# Shaping a nanobody against tellurite resistance protein

A glutamate stands out on the N-terminal loop of tellurite resistance protein from Alphaproteobacteria, a charged side chain among small and hydrophobic neighbors. That loop and the nearby helices form the site for this nanobody. Every structure and binding effect described here is computed, and none has been measured.

Target sequence: MTIASGLEVTLSPQEALIYTMVLASAVDTSVKDEELRTMSGIVRGLPAFDGFDPDGVPGAVESCMQLISSGEHGVEEAIAVIRNSLPPKLRETAYALALDVIAADGKAEQEELRLLEMLRHRLDIDRLVAAGIERGARARWTRA

Starting nanobody: EVQLVESGGGLVQAGGSLRLSCVASGITVEENRLAWYRQPPGNERDWVATINEDKLYYADSVKGRFTVSRDNAKNTLYLQMNSLEPEDTATYYCWDSNNKIWGQGTLVTVSS

Co-folded model of the target and the binder:
């Protein structure tokens, strides 16, 4: 008998948050150095990343990009991994970080809006809560 | 030439179990990125699960109930489906992402 099975992919909570930011930033097929610096700044600045080595950010980004690019359902697989890995208490944090990455660009494209809808649904975020997070992101990223 | 042949579908009562098989030729199940999809009647194909090397990914709707495995000696991918619900009724397809090849599908009907 030669039945073989794998292991369901599970990330640290911090890696799952990084995957979420990568999904939000990777509308095209790459994450640029500027975007990596933005993610590193977020990682250093938030309590959710206490104890996480910022030098691990590029590796997590690369891992996520490989997954997203590996097939026709890579985004769905990445979201499944995020949901599997992320403690429920960090689901709203993940949504907020996706919004911050999208809002930092100053515009939201159709694909980014679709991603946000998928994340809200898949992370089981209440519509009123999601609206509040969206409003907060708009307030933080409004230009003078 | 790459070919995928599904089998094992049938009629089963809610709460039951069923194991689907996908026999591959022209590729090895060990080396390829393979997935299961399903198409409910009148709907589009939905992703169910993926196996790539030793990494498994599952859709939320099947997690904890469905298990993917393979038998490298028989070059066969399996989908073990437990605790079946009427919502699992669909034609199930095997997909090889490397070669972009679908199998012909096998019908699973779950009655209440």
């Amino acid at each position: 008998m030669t039945i073989a099975s794998g292991l369901e992919v599970t990330l640290s909570p911090q890696e799952a948050l990084i995957y979420t930011m990568v999904l939000a930033s990777a509308v095209d097929t790459s994450v640029k150095d500027e975007e990596l610096r933005t993610m590193s700044g977020i990682v250093r600045g938030l309590p959710a990343f206490d104890g996480f080595d910022p030098d691990g950010v590029p590796g997590a980004v690369e891992s996520c990009m490989q997954l997203i690019s590996s097939g026709e359902h890579g985004v769905e697989e990445a979201i499944a991994v995020i949901r599997n890995s992320l403690p429920p208490k960090l689901r709203e944090t993940a949504y907020a970080l996706a919004l911050d990455v999208i809002a930092a660009d100053g515009k939201a494209e159709q694909e980014e809006l679709r991603l946000l809808e998928m994340l809200r649904h898949r992370l089981d975020i209440d519509r009123l809560v999601a609206a509040g997070i969206e409003r907060g992101a708009r307030a933080r990223w409004t230009r003078a | 030439e790459v070919q995928l042949v599904e089998s094992g579908g049938g009629l089963v009562q809610a709460g039951g179990s069923l194991r689907l098989s996908c026999v591959a030729s022209g590729i090895t199940v060990e080396e390829n990125r393979l997935a299961w999809y399903r198409q409910p009647p009148g709907n589009e194909r939905d992703w169910v699960a993926t196996i790539n090397e030793d990494k498994l990914y599952y859709a939320d709707s099947v997690k904890g109930r469905f298990t993917v495995s393979r038998d490298n000696a028989k070059n066969t991918l399996y989908l073990q489906m437990n605790s079946l619900e009427p919502e699992d009724t669909a034609t199930y397809y095997c997909w090889d992402s490397n070669n972009k090849i679908w199998g012909q599908g096998t019908l699973v009907t779950v009655s209440s």

Numbering runs sequentially along each chain and follows no antibody scheme. Each candidate makes its replacements in the running best, which begins as the starting nanobody.

1. What happens on changing threonine 50 to tyrosine, lysine 55 to tryptophan and leucine 56 to asparagine, all in the binder's CDR2 loop? Thr50 hydrogen-bonds to target Glu77, Lys55 touches target Val9, and Leu56 lies against target Gly6 and Leu7 while pairing with that loop's backbone. The combination is computed to be strongly unfavorable. No reliable binding pose emerges, and the blame cannot be assigned to any one replacement.

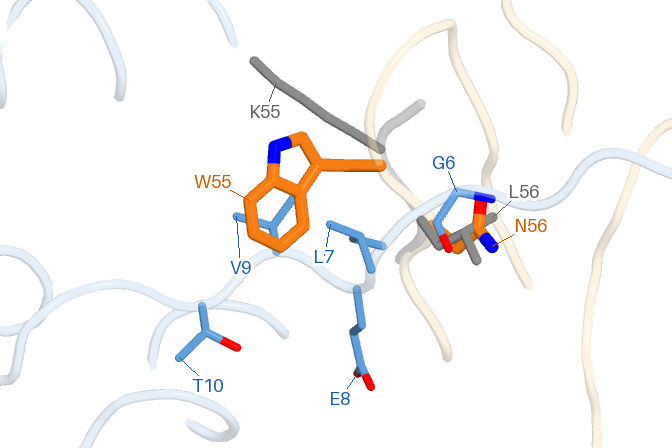
Lysine 55 to tryptophan and leucine 56 to asparagine are laid onto the earlier pose, with old side chains gray, new ones orange and target residues Gly6 to Thr10 blue. In every panel, a dashed line is a polar contact in that particular model; only those that persist from model to model count as bonds in the text.

2. How does tyrosine 58 to glycine fare? The ring of this CDR2 residue rests against target Glu8. Removing it is predicted to impair binding severely, and the nanobody cannot be placed with confidence. Glycine offers the glutamate no side chain and makes the backbone more flexible, either of which could matter.

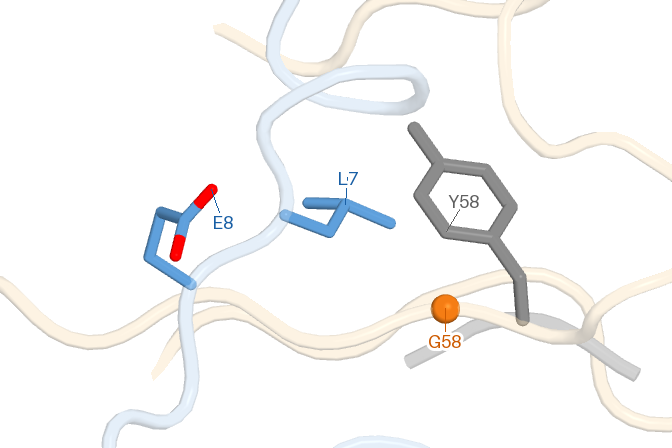
Tyrosine 58 to glycine is shown beside target Leu7 and Glu8.

3. What about tyrosine 58 to arginine, which exchanges the same ring at target Glu8 for a positive charge? This is predicted to improve binding, and the candidate becomes the running best. Arg58 forms a salt bridge with Glu8, the likely source of the gain. Elsewhere, binder Ile51, Val68 and Ser69 pick up contacts with the target's N-terminal loop, while the losses include the salt bridge between binder Lys100 and target Glu72.

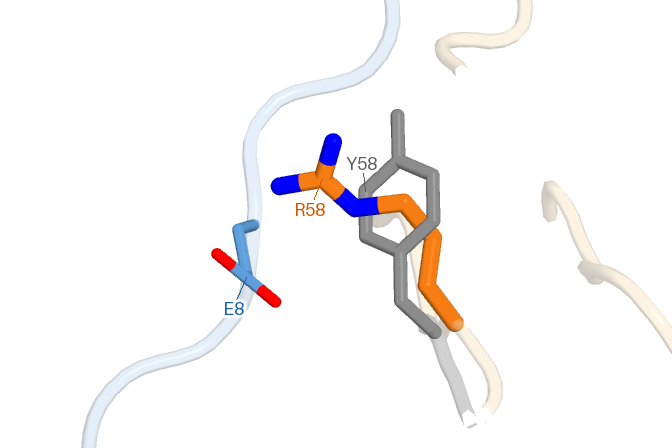
Tyrosine 58 to arginine is shown with target Glu8.

4. What does leucine 56 to tryptophan do? The binder's leucine sits against target Gly6 and Leu7, with a backbone hydrogen bond to the latter. The replacement is computed to be highly unfavorable and yields no dependable pose. A double ring may be too bulky where the two backbones run so close together.

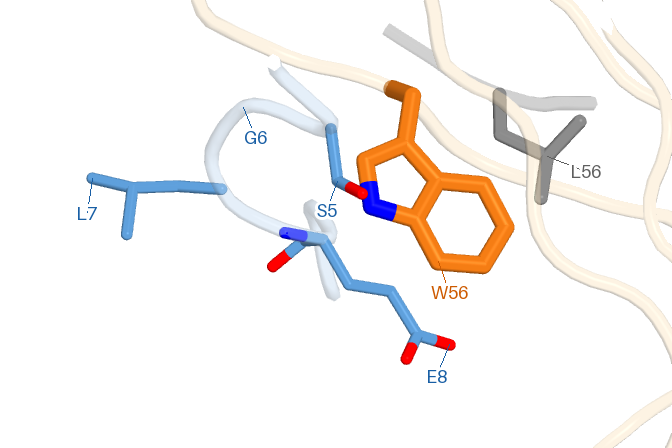
Leucine 56 to tryptophan appears alongside target Ser5 to Glu8.

5. How does leucine 56 to phenylalanine affect that same contact with target Gly6 and Leu7? It is predicted to impair binding, so leucine stays. Phe56 extends its reach to target Glu8 and adds a backbone hydrogen bond with target Val9, but binder Tyr37 and Trp47 lose contacts with target His73. The local gain may come at the expense of fit elsewhere.

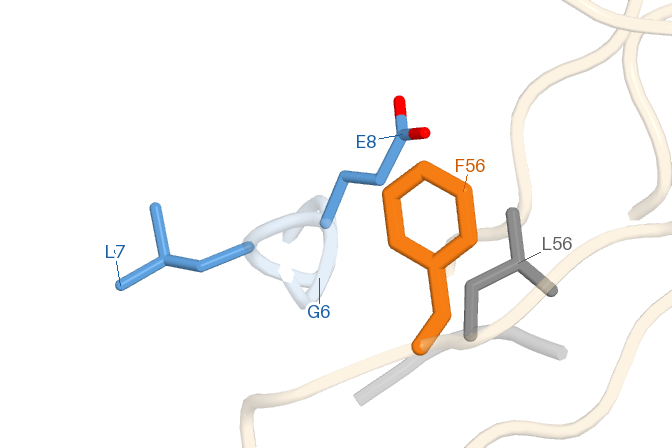
Leucine 56 to phenylalanine is drawn with target Gly6, Leu7 and Glu8.

6. What follows from arginine 33 to leucine, in CDR1? The arginine hydrogen-bonds to both the side chain and the backbone of target Ser70 and forms a salt bridge with target Glu77. The change is computed to be very unfavorable, leaving the pose uncertain. A leucine side chain can make none of these polar interactions, which probably makes it a poor partner for this patch.

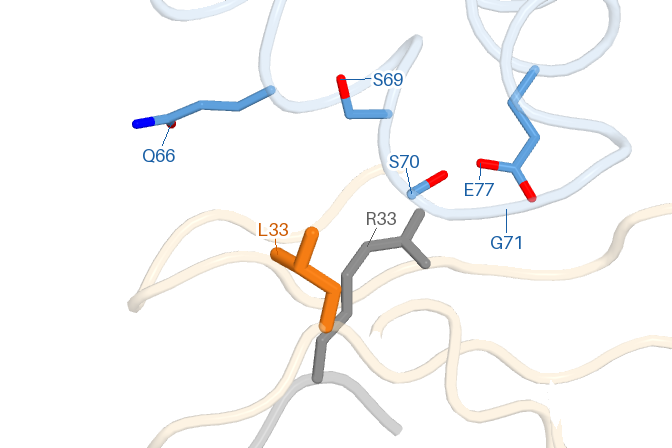
Arginine 33 to leucine is shown near target Gln66, Ser70 and Glu77.

7. What comes of combining threonine 50 to proline, isoleucine 51 to glycine and leucine 56 to phenylalanine? Thr50 hydrogen-bonds to target Glu77, Ile51 touches target Gly6, and Leu56 meets target Gly6 and Leu7. Together the replacements are predicted to impair binding greatly, and no trustworthy pose results. Proline and glycine could both disturb the strand leading into CDR2, though neither is tested alone.

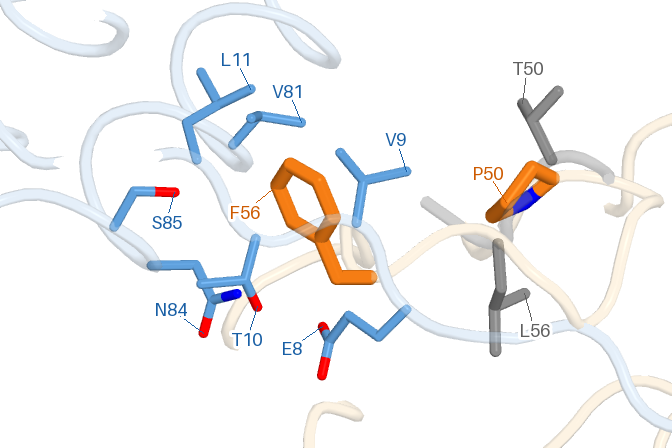
Leucine 56 to phenylalanine and threonine 50 to proline are laid onto the earlier pose, with target Glu8 to Leu11, Val81 and Asn84.

8. What if leucine 56 to phenylalanine comes with tyrosine 57 to histidine and serine 97 to glutamate? Leu56 lies along target Gly6 and Leu7, Tyr57 nestles among target Val9, Leu67, Glu77 and Val81, and Ser97 in CDR3 hydrogen-bonds to the backbone of target Ser70. The set is computed to be favorable, and all three replacements enter the running best. Phe56 again adds contact with Glu8 and backbone pairing with Val9, His57 hydrogen-bonds to Glu77 while still touching Val81, and Glu97 rests against Ser70. Since phenylalanine alone is unfavorable, the gain seems to need one or both companions.

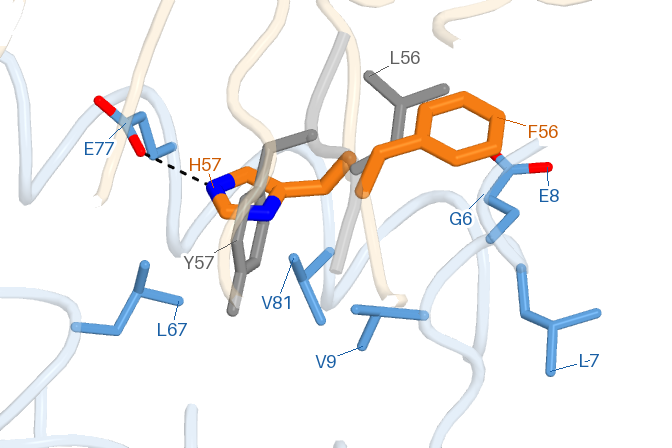
Leucine 56 to phenylalanine and tyrosine 57 to histidine appear with target Gly6 to Val9, Leu67, Glu77 and Val81.

9. Where does glutamate 97 to asparagine lead? The binder's glutamate touches target Ser70 without hydrogen-bonding to it. The replacement is predicted to improve binding and is carried forward. Asn97 hydrogen-bonds to the backbone of Ser70, as the original serine does. An amide can donate a hydrogen bond where a carboxylate cannot, and shedding a negative charge may also help near this acidic surface.

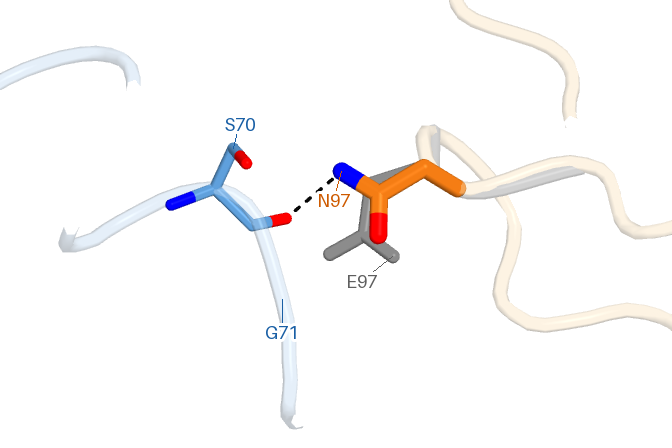
Glutamate 97 to asparagine is shown beside target Ser70 and Gly71.

10. What is the effect of phenylalanine 56 to asparagine? Binder Phe56 covers target Gly6, Leu7 and Glu8, and its backbone pairs with target Leu7 and Val9. The candidate is computed to be strongly unfavorable, with no well-defined pose. A small polar amide probably cannot supply the ring's hydrophobic contact.

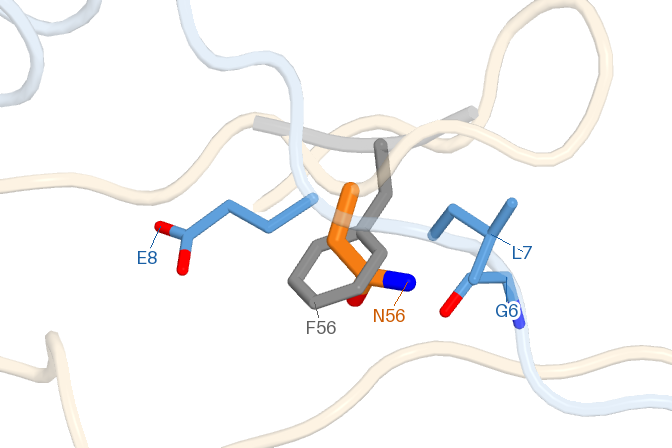
Phenylalanine 56 to asparagine is laid onto the earlier pose beside target Gly6, Leu7 and Glu8.

11. How about phenylalanine 56 to arginine, given that the ring touches target Glu8 as well as Gly6 and Leu7? This is predicted to impair binding severely. There is no reliable pose to inspect, but the result suggests that a nearby opposite charge does not make up for lost nonpolar packing.

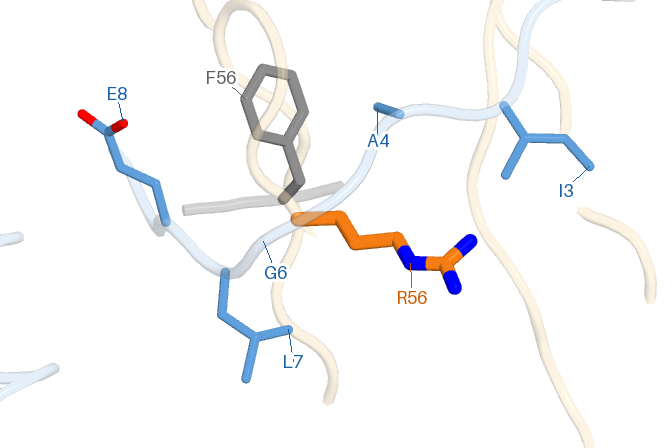
Phenylalanine 56 to arginine is drawn with target Ile3, Ala4 and Gly6 to Glu8.

12. What does arginine 58 to glutamine do at the salt bridge with target Glu8? The replacement is computed to be highly unfavorable. Gln58 still reaches Glu8 with a hydrogen bond, and binder Lys63 gains a contact with target Asn84. A neutral hydrogen bond appears to be a poor substitute for the charge pair.

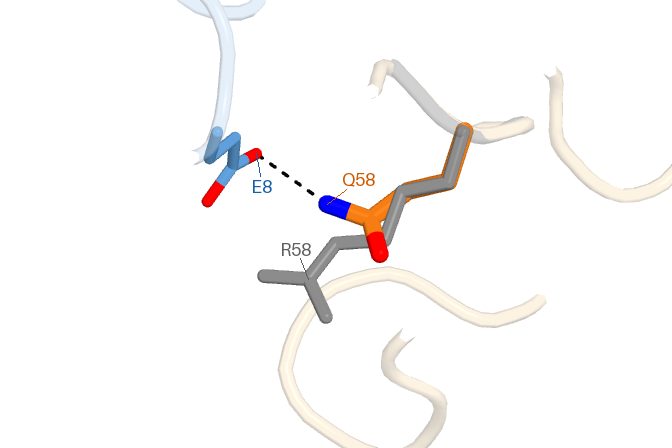
Arginine 58 to glutamine is shown with target Glu8.

13. How do phenylalanine 56 to isoleucine, histidine 57 to tyrosine and asparagine 97 to proline fare together? Phe56 lines the target's N-terminal loop, His57 contacts target Glu77 and Val81, and Asn97 bonds to the backbone of target Ser70. The trio is predicted to impair binding greatly, and its placement is unresolved. Proline cannot donate the asparagine's hydrogen bond and branched isoleucine may fit poorly, but the effects cannot be separated.

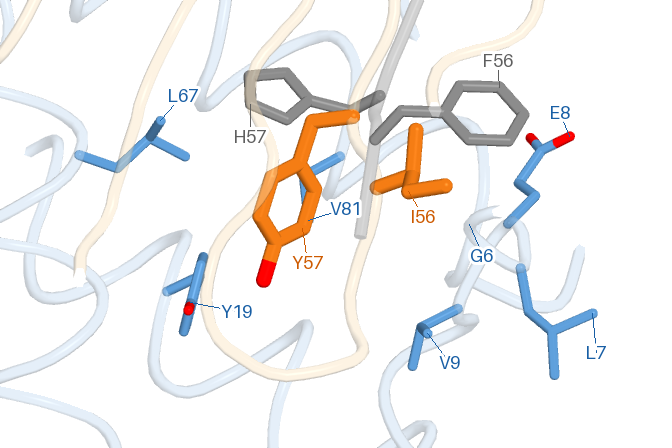
Phenylalanine 56 to isoleucine and histidine 57 to tyrosine appear with target Gly6 to Val9, Tyr19, Leu67 and Val81.

14. What happens with phenylalanine 56 to serine, where the ring spans target Gly6 to Glu8? The change is computed to be very unfavorable and gives no convincing pose. Serine could in principle keep the backbone pairing, so that pairing probably needs support from a suitable hydrophobic side chain.

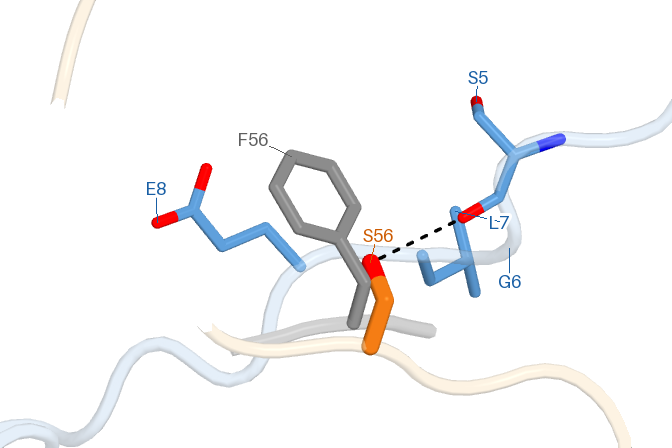
Phenylalanine 56 to serine is shown alongside target Ser5 to Glu8.

15. What results from threonine 50 to isoleucine? The binder's threonine hydrogen-bonds to target Glu77. Replacing it is predicted to impair binding sharply, and the complex cannot be modelled with confidence. Isoleucine keeps the branched shape but is larger and has no hydroxyl, so crowding or the lost bond could be responsible.

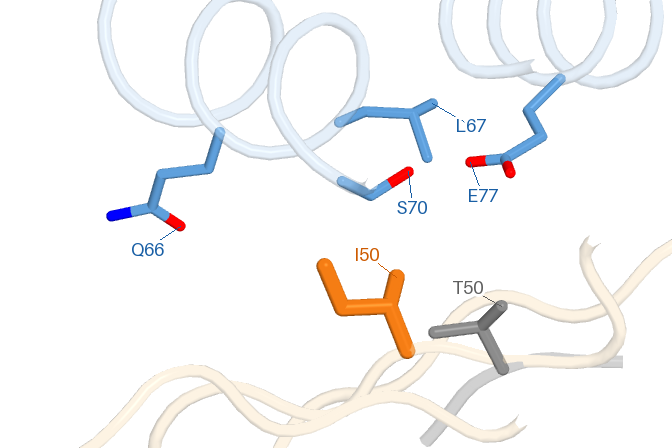
Threonine 50 to isoleucine is drawn among target Gln66, Leu67, Ser70 and Glu77.

16. What about arginine 58 to asparagine, again at the salt bridge with target Glu8? This candidate is computed to be strongly unfavorable. Asn58 only grazes target Glu8 and Ala80, and binder Lys55 loses its contact with target Val9. Short and uncharged, asparagine seems to offer neither arginine's attraction nor tyrosine's broad surface.

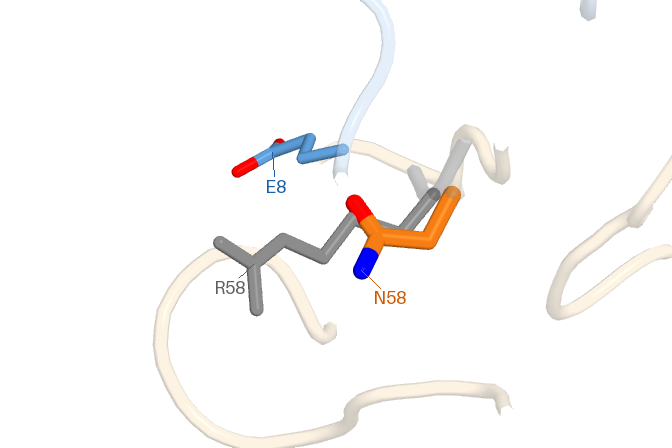
Arginine 58 to asparagine is shown with target Glu8.

17. How does arginine 33 to asparagine fare? The arginine touches and hydrogen-bonds to target Ser70 and pairs its charge with target Glu77. The replacement is predicted to improve binding and joins the running best. Asn33 keeps the Ser70 contacts but gives up the salt bridge, and the pose shifts. Binder Tyr37 now hydrogen-bonds to target Glu77 and the backbone of target Glu72, while it and binder Trp47 lose their packing against target His73. Set beside the leucine result, this suggests that position 33 needs hydrogen bonding more than charge.

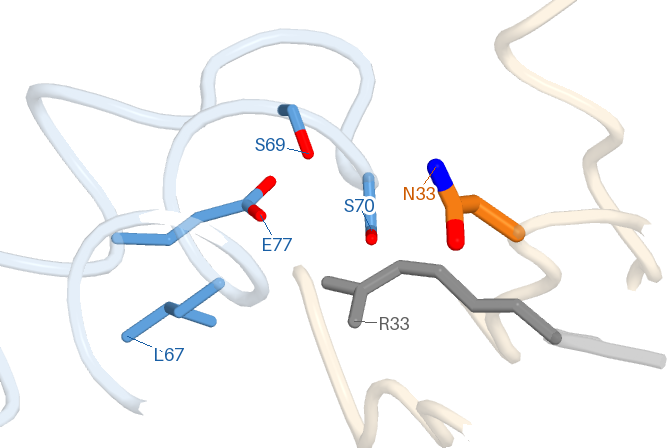
Arginine 33 to asparagine appears with target Leu67, Ser69, Ser70 and Glu77.

The best design overall is candidate 17: EVQLVESGGGLVQAGGSLRLSCVASGITVEENNLAWYRQPPGNERDWVATINEDKFHRADSVKGRFTVSRDNAKNTLYLQMNSLEPEDTATYYCWDNNNKIWGQGTLVTVSS

It carries Asn33, Phe56, His57, Arg58 and Asn97. Together these are predicted to improve binding greatly over the start, although confidence in the modelled interface is only moderate.

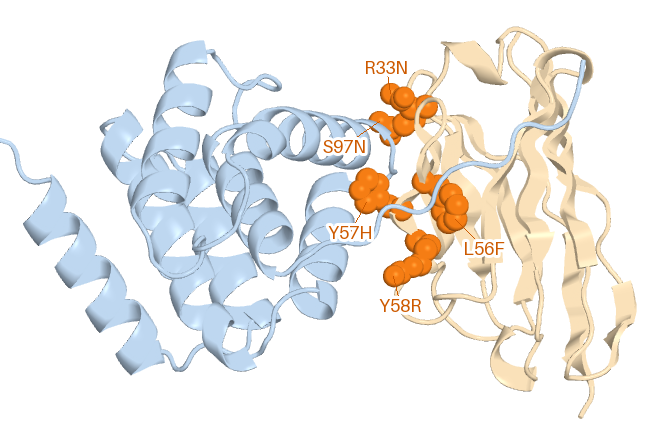
The final complex shows the target in pale blue and the binder in pale orange, with side chains that differ from the start as orange spheres.

The predictions favor a binder that pairs its backbone with the target's N-terminal loop, here through binder Asp54, Phe56, Val68 and Arg70. Along that loop, they favor leucine or phenylalanine at binder position 56, the latter only alongside other replacements, and a long, positive arginine at 58 facing target Glu8. Histidine is accommodated at 57, though never tested alone, and in the final pose it sits among target Val9, Leu67 and Val81 and hydrogen-bonds to target Tyr19.

Around target Ser69 and Ser70, the predictions favor compact, neutral hydrogen-bonding side chains, with asparagine at binder positions 33 and 97. They also favor keeping binder Thr50, which ends up against target Leu67, while framework Tyr37 and Trp47 cover target Glu77. The choices they weigh against are polar, charged or oversized side chains at binder position 56, glycine or neutral amides at 58, leucine at 33 and isoleucine at 50.